The target is a STAS-like domain-containing protein from Pelistega, possibly just one domain of it: MLFRIIHPYLEQGEQVIVSFEGVDSLPSSFVNTALLPLLHHFSFKTIKESLFFENTNSQINTMIKDRFKSATEKQLIIPVVSEPKQPLA

The starting binder is a nanobody: QVQLQESGGGLVQAGGSLKLSCTASGLVSRIKVMGWFRQIARKKREFVASILNGGRGLNYLDSVKGRFIISRDDAKNTLYLQMNSLKPEDTAVYYCAAALGSPWDNDEEEYDYWGQGTQVTVSS

Computed backbone of the complex, before any changes:
Amino acid sequence: MLFRIIHPYLEQGEQVIVSFEGVDSLPSSFVNTALLPLLHHFSFKTIKESLFFENTNSQINTMIKDRFKSATEKQLIIPVVSEPKQPLA
Amino acid sequence: QVQLQESGGGLVQAGGSLKLSCTASGLVSRIKVMGWFRQIARKKREFVASILNGGRGLNYLDSVKGRFIISRDDAKNTLYLQMNSLKPEDTAVYYCAAALGSPWDNDEEEYDYWGQGTQVTVSS
Repeated sequence: MLFRIIHPYLEQGEQVIVSFEGVDSLPSSFVNTALLPLLHHFSFKTIKESLFFENTNSQINTMIKDRFKSATEKQLIIPVVSEPKQPLA
Repeated sequence: QVQLQESGGGLVQAGGSLKLSCTASGLVSRIKVMGWFRQIARKKREFVASILNGGRGLNYLDSVKGRFIISRDDAKNTLYLQMNSLKPEDTAVYYCAAALGSPWDNDEEEYDYWGQGTQVTVSS
């Protein structure tokens, strides 16, 4: 239930660090089920600002990146209001 | 705006050790992650290690795990890389980098600020 653990912290604007210690690889079904549902509640920008990963490897990094990229490029409905109040570098 | 300055590079024998430093100045309060990359000739810059502000969120390139230790001193805004058991394959220009967000894939494109680089040469 990783989604349910992360959700309250993102609502409060708090940082969350997810550890993959002891994990050699990550299936797409894990990312789809545990992480991608955050996009129904938060903008990708908000998730990127608060959600951090540690003890990863290249496969884990690629899986997470590719699944979020695919989800955001398939035009999931992302609220337009996420950009007007934020300073962009 | 953030300025990063590396130091500590040099020539070392295989099996030896070096400690790199990177001092951050400017708008440092916005930095979320600092890390080290290296550029081996003719290649894209390769992620080496990263650390979240506060000293958590450690990530390492697989080939340096157990040999390199990233750390930071928040009071001095200084990032360190202790490099042990050095191999000729570790020869590269090492860059300090800082990200204002979370660099999930540890790609160089996720990092916003970069130092000028410091040369590390490991002789066999």

The site spans the target's helical residues from Phe44 to Glu49 and from Asn61 to Phe68, strand residues Ile17 and Leu51 to Glu54, and neighbouring loops. Numbering is sequential along each chain, following no antibody scheme. Nothing here is measured: the structures are predicted, and each outcome comes from comparing computed interfaces. Every variant is made from the best design so far, called the baseline.

Problem: Do p.Asn59Lys and p.Trp104Met reduce the binder's predicted hold on the target?

Solution: Yes, the predicted hold is reduced, so the baseline stays. Binder Asn59, in CDR2, hydrogen-bonds to the target backbone at Phe53, Asn55 and Thr56. Binder Trp104, in CDR3, fills a largely hydrophobic pocket formed by target Phe44, Ile47, Lys48, Leu51, Phe53, Ile64 and Phe68. The variant cannot be placed reliably, and either edit could be responsible.

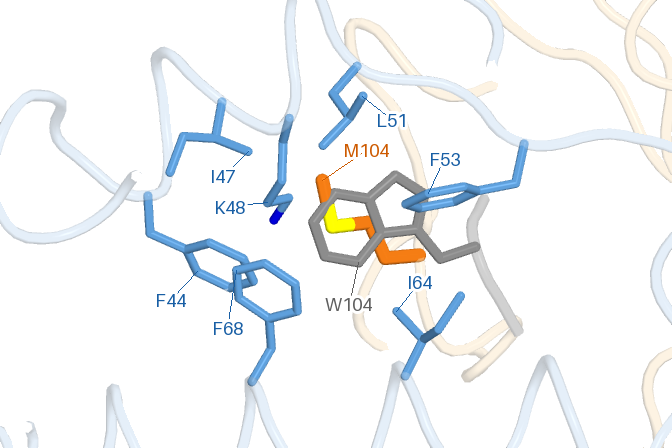
The p.Trp104Met edit among target Phe44, Leu51, Phe53 and Phe68, with the old side chain gray, the new one orange and target residues blue. Only one of the repeated predictions is pictured each time, with dashes for its possible hydrogen bonds; the text counts only contacts that most of the models share.

Problem: With p.Ile31Ser and p.Leu52Asn, is modelled binding tightened or loosened?

Solution: Seemingly neither, and the baseline stays. Binder position 31, in CDR1, makes no lasting contact either way. In CDR2, Leu52 rests against target Ile17 and Phe52, which asparagine only grazes, so that hydrophobic contact appears dispensable here.

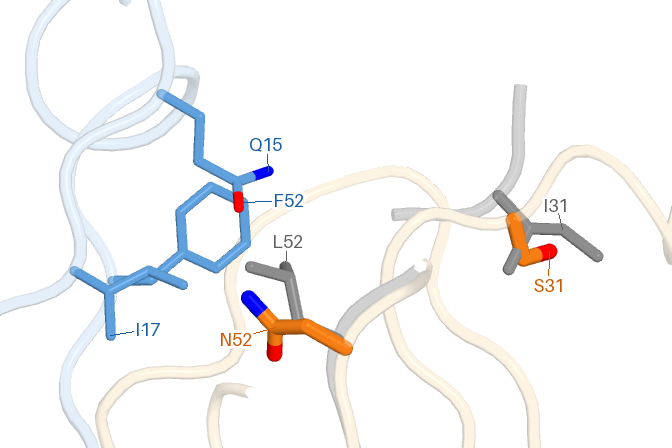
The p.Leu52Asn and p.Ile31Ser edits, with target Gln15, Ile17 and Phe52.

Problem: Should we prioritize p.Trp104Phe when choosing which binders to make?

Solution: Yes; predicted binding rises, and this becomes the baseline. Phenylalanine touches the same pocket residues but lacks the ring NH that bonds tryptophan to the backbone of target Leu51. Elsewhere, binder Asp62 gains a hydrogen bond to target Ser58, while binder Asp105 loses its salt bridge to target Lys65. The smaller aromatic ring may simply fit better.

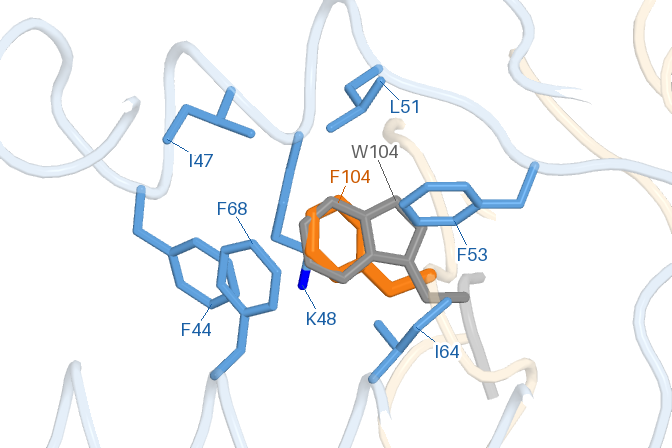
The p.Trp104Phe edit among target Phe44, Leu51, Phe53 and Phe68.

Problem: At our best estimate, do p.Gly57Ala and p.Leu58Ala strengthen, weaken or preserve binding?

Solution: They weaken it, by this prediction, and are dropped. These CDR2 positions keep their backbone hydrogen bonds to target Glu54 and Asn55, and binder Ala57 even adds contact with target Ile17. The contacts do not explain the loss.

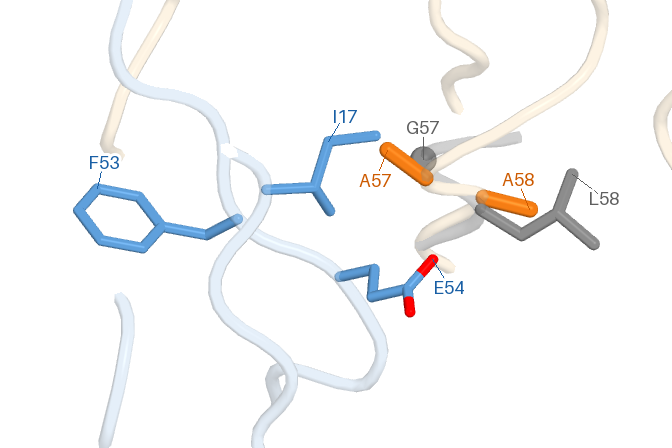
The p.Gly57Ala and p.Leu58Ala edits, with target Ile17, Phe53 and Glu54.

Problem: May I ask whether p.Leu58Ala with p.Ser102Ala reduces the computed hold?

Solution: Yes, the computed hold is greatly reduced, and neither edit is kept. Binder Ser102, in CDR3, bonds backbone to backbone with target Lys48 and lies against target Lys48 and Phe52, while its hydroxyl bonds to the backbone of target Leu51. Alanine has no hydroxyl, but this pair yields no dependable structure and cannot tell us which edit matters.

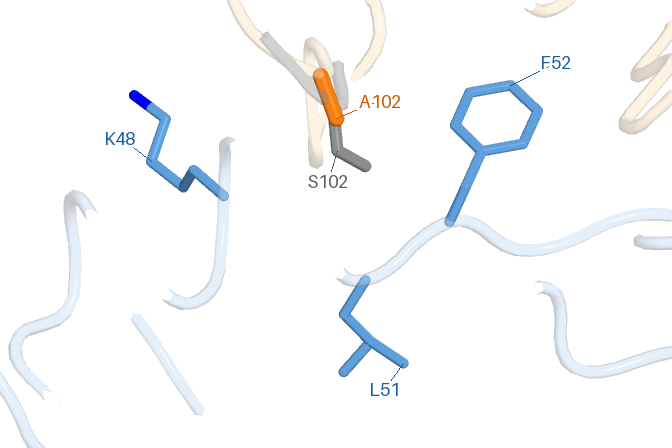
The p.Ser102Ala edit, with target Lys48, Leu51 and Phe52.

Problem: With p.Ser102Ala alone, is predicted binding tightened or loosened?

Solution: Loosened sharply, by the look of the model, so serine stays. Alanine preserves the contacts with target Lys48 and Phe52 but loses the hydrogen bond to target Leu51. That bond probably helps pin CDR3 to the strand.

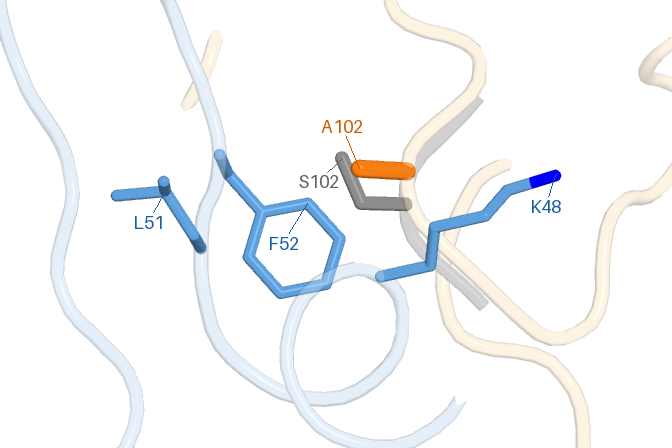
The p.Ser102Ala edit beside target Lys48, Leu51 and Phe52.

Problem: Does p.Ser102Asp deserve priority?

Solution: No, deprioritize it; predicted binding falls steeply. Aspartate touches target Leu51 but makes no hydrogen bond to it, and binder Phe104 loses contact with target Ile47 and Leu51. A carboxylate cannot donate a hydrogen bond as a hydroxyl can, which suggests that polarity alone is insufficient.

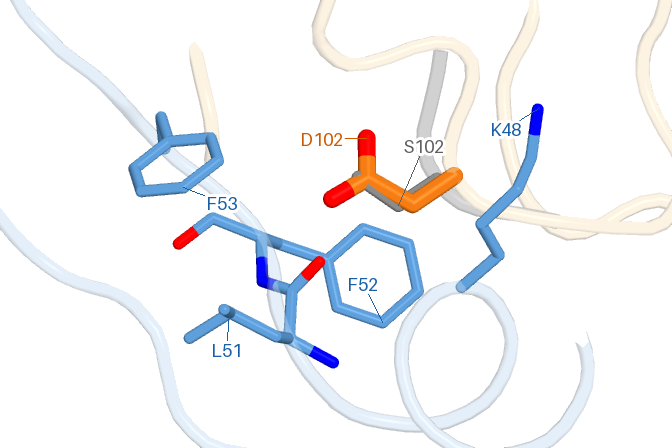
The p.Ser102Asp edit, with target Lys48, Leu51, Phe52 and Phe53.

Problem: Would you expect p.Arg56Gln with p.Ser102His to strengthen, weaken or preserve binding?

Solution: The pair weakens it greatly, by this prediction, and is discarded. In the baseline, binder Arg56 touches target Ile17 and forms a salt bridge with target Glu54. Glutamine removes the charge, and histidine may be too bulky for serine's place, but no trustworthy arrangement emerges to check either idea.

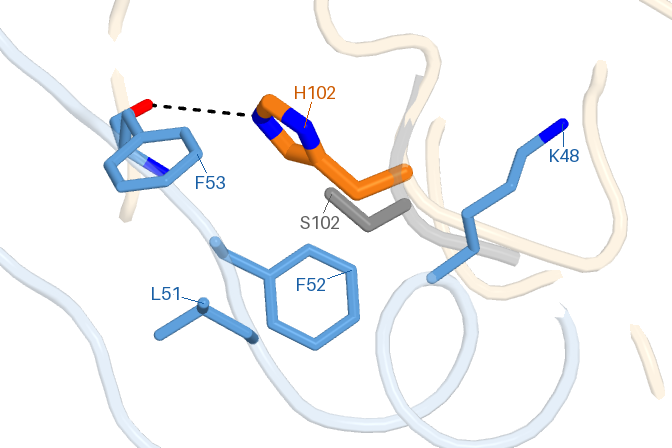
The p.Ser102His edit, with target Lys48, Leu51, Phe52 and Phe53.

Problem: Do p.Gly54Asn and p.Gly101Gln reduce the modelled hold?

Solution: No, the modelled hold becomes firmer, and both join the baseline. Binder position 54, in CDR2, has no persistent contact before or after. In CDR3, Gly101 only skims target Lys48 and Phe52, whereas glutamine settles against that lysine. The added packing is a plausible cause, though neither edit is tested alone.

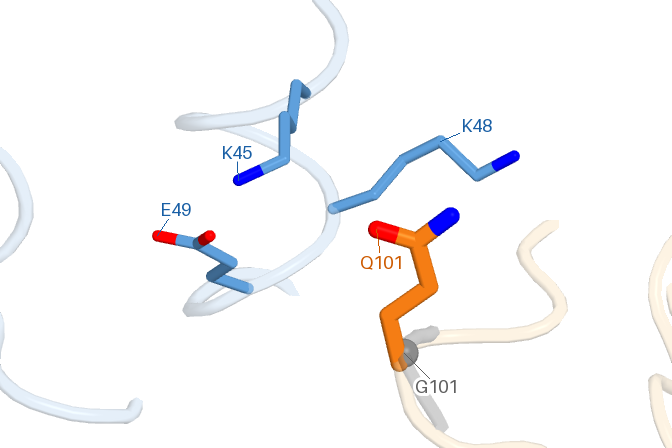
The p.Gly101Gln edit, with target Lys45, Lys48 and Glu49.

Problem: On this baseline, does p.Ser102Ala tighten or loosen predicted binding?

Solution: It loosens it greatly, going by the prediction, and is dropped. The hydrogen bond to target Leu51 disappears again. Binder Asp105 regains its salt bridge with target Lys65, but apparently neither that nor the neighbouring glutamine compensates.

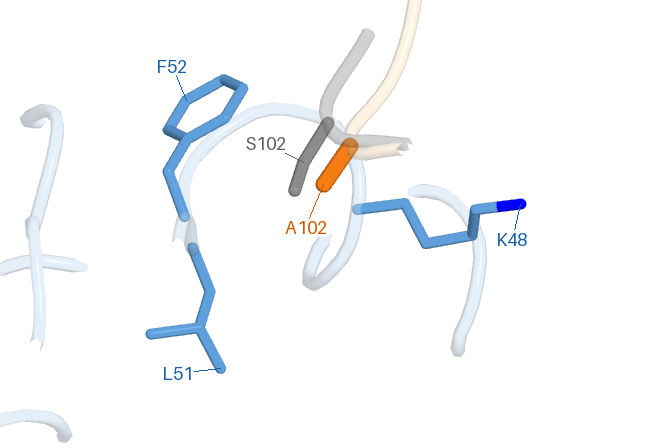
The p.Ser102Ala edit next to target Lys48, Leu51 and Phe52.

Problem: Should we prioritize the reversal p.Phe104Trp?

Solution: No; computed binding falls a long way, so phenylalanine stays. Tryptophan touches the same pocket and restores its hydrogen bond to target Leu51, while binder Asn59 and Asp62 lose packing against target Thr56 and Asn57, respectively. Perhaps the larger ring shifts how the binder sits, at a cost the extra bond cannot repay.

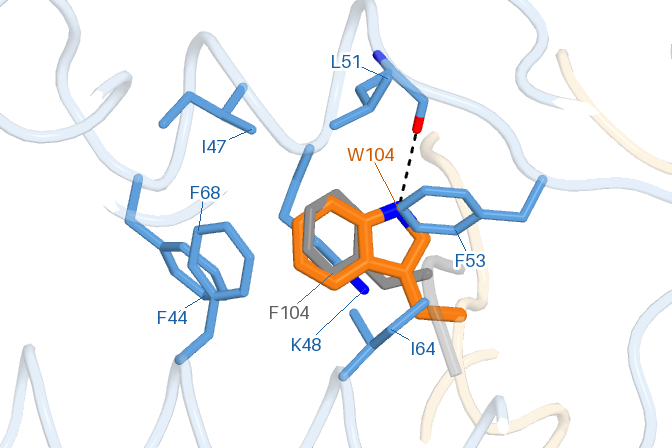
The p.Phe104Trp edit among target Phe44, Leu51, Phe53 and Phe68.

Problem: What is your estimate for p.Gly57Ala with p.Ser102Ala: is predicted binding strengthened, weakened or preserved?

Solution: Weakened, by this computation, leaving the baseline unchanged. Binder position 57 loses its backbone bond to target Glu54, and binder position 102 its bond to target Leu51. New contacts, including a salt bridge from binder Arg56 to target Glu54, may explain why the loss is milder than with p.Ser102Ala alone.

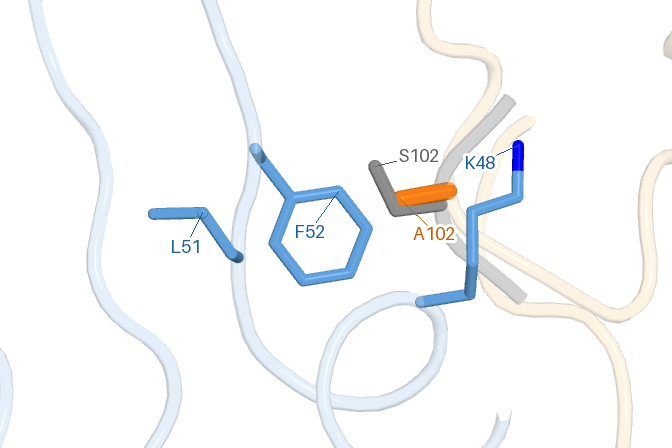
The p.Ser102Ala edit, shown with target Lys48, Leu51 and Phe52.

Problem: Do p.Phe104Lys and p.Asp105Ser reduce the expected hold?

Solution: Yes, the expected hold is much reduced, and both are discarded. In the baseline, binder Phe104 fills the pocket and binder Asp105 leans on target Asn61 and Lys65. The variant finds no convincing placement. Burying lysine's charge among hydrophobic residues is the likely difficulty, although the edits are not separated.

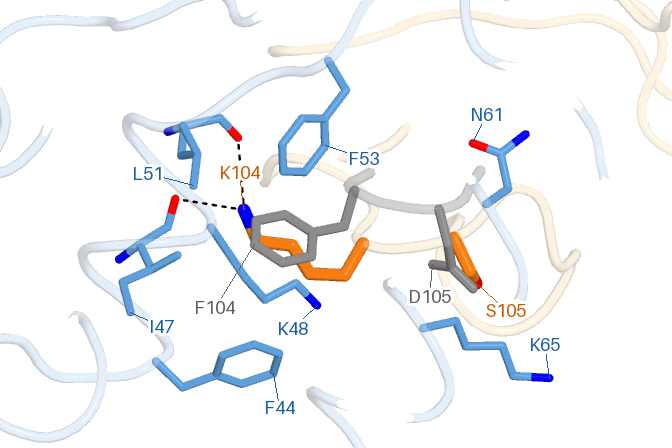
The p.Phe104Lys and p.Asp105Ser edits, with target Phe44, Phe53, Asn61 and Lys65.

Problem: With p.Arg56Asn and p.Asp105Gly, is computed binding tightened or loosened?

Solution: Tightened, by the look of the model, and both enter the baseline. Binder Arg56 by now only brushes target Ile17 and Glu54, and asparagine brushes just the former. Glycine gives up most of the aspartate's contact with target Asn61 and Lys65, while the backbone of binder Ser102 gains a hydrogen bond to target Lys48. Glycine's flexibility might let CDR3 settle, but the credit belongs to the pair.

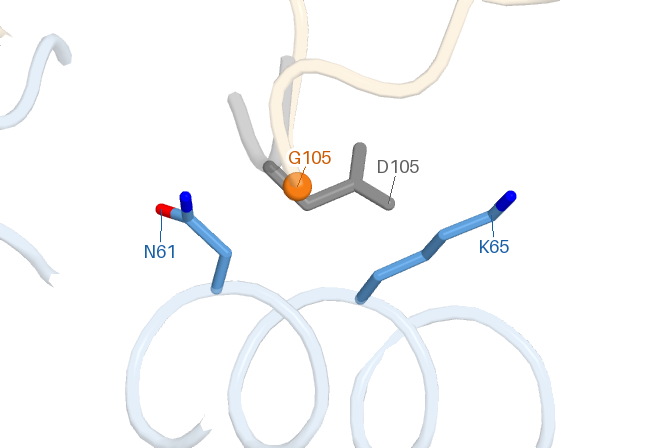
The p.Asp105Gly edit, with target Asn61 and Lys65.

Problem: Should p.Val33Tyr with p.Gly105Pro be a priority?

Solution: No, set it aside; predicted binding falls heavily. In CDR1, tyrosine keeps valine's contact with target Phe52 and adds a hydrogen bond to the backbone of target Phe53. Proline only grazes target Phe53 and Asn61, and binder Phe104 loses contact with target Ile47 and Leu51. Either tyrosine's bulk or proline's rigidity could be unseating that ring.

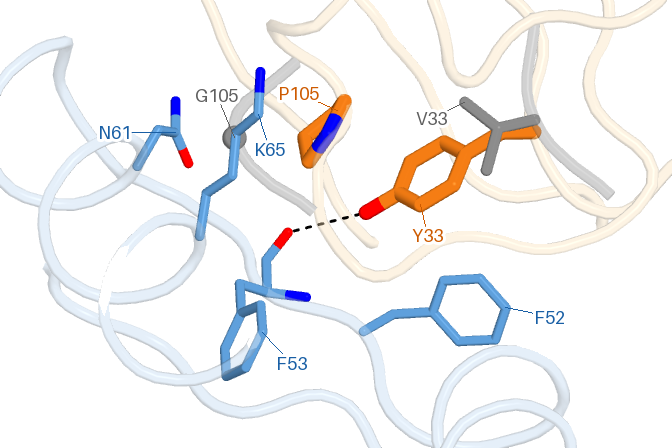
The p.Val33Tyr and p.Gly105Pro edits, with target Phe52, Phe53, Asn61 and Lys65.

Problem: Are p.Leu52Glu and p.Gly57Ser expected to strengthen, weaken or preserve binding?

Solution: They weaken it severely, by this prediction, so the baseline stands. With no reliable complex to inspect, we can only infer why. Binder position 52 tolerates neutral asparagine, but a charge may suit target Ile17 and Phe52 poorly. Serine could also disturb the backbone bond from binder Gly57 to target Glu54.

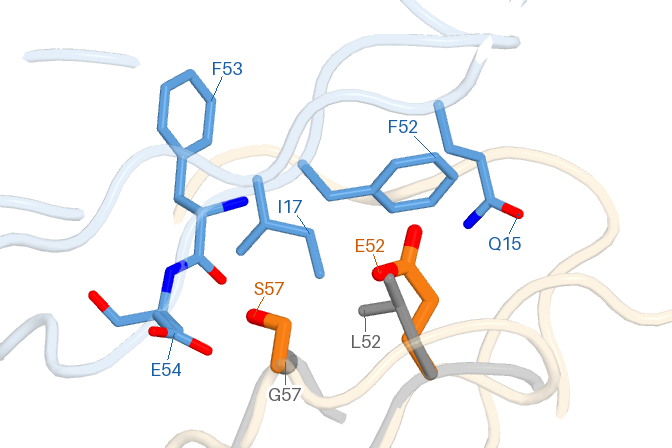
The p.Leu52Glu and p.Gly57Ser variant laid onto the baseline's pose, with target Ile17, Phe52 and Glu54.

The best design overall carries p.Gly54Asn, p.Arg56Asn, p.Gly101Gln, p.Trp104Phe and p.Asp105Gly. Its interface is confidently modelled, and its predicted binding is far better than the starting binder's.

Its sequence is: QVQLQESGGGLVQAGGSLKLSCTASGLVSRIKVMGWFRQIARKKREFVASILNNGNGLNYLDSVKGRFIISRDDAKNTLYLQMNSLKPEDTAVYYCAAALQSPFGNDEEEYDYWGQGTQVTVSS

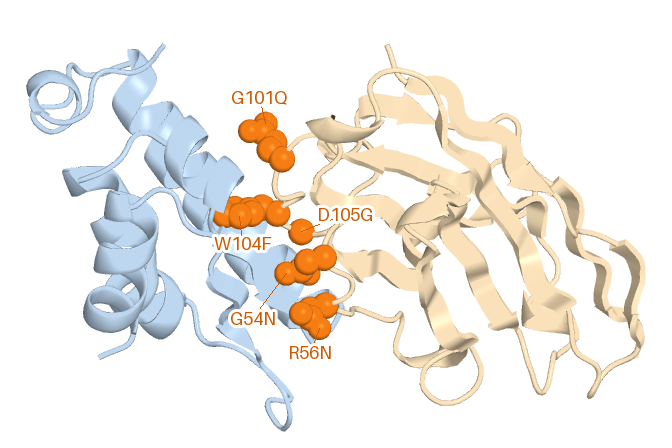
The whole final complex, with the target pale blue, the binder pale orange and side chains that differ from the start as orange spheres.

What, then, does this target want? Above all, the predictions favor two CDR3 residues: phenylalanine at 104 in the hydrophobic pocket, and serine at 102, whose small hydroxyl reaches the backbone of target Leu51. In CDR2, Gly57, Leu58 and Asn59 supply hydrogen bonds along target Phe53 to Thr56. Binder Lys32, Val33 and Leu52 cover target Phe52, while binder Asp107 and Glu110 form salt bridges with target Lys65 and Lys48, respectively. The binder's Asn54 with Gln101, and Asn56 with Gly105, are favored as pairs.

The predictions argue against replacing binder Ser102 or returning to tryptophan at 104. With less certainty, because the edits come paired, they also disfavor charge at binder positions 52, 59 or 104, a side chain at 57, and bulk at 33 combined with proline at 105. On this surface, a well-seated ring and a well-placed hydroxyl appear to matter more than additional polar contacts.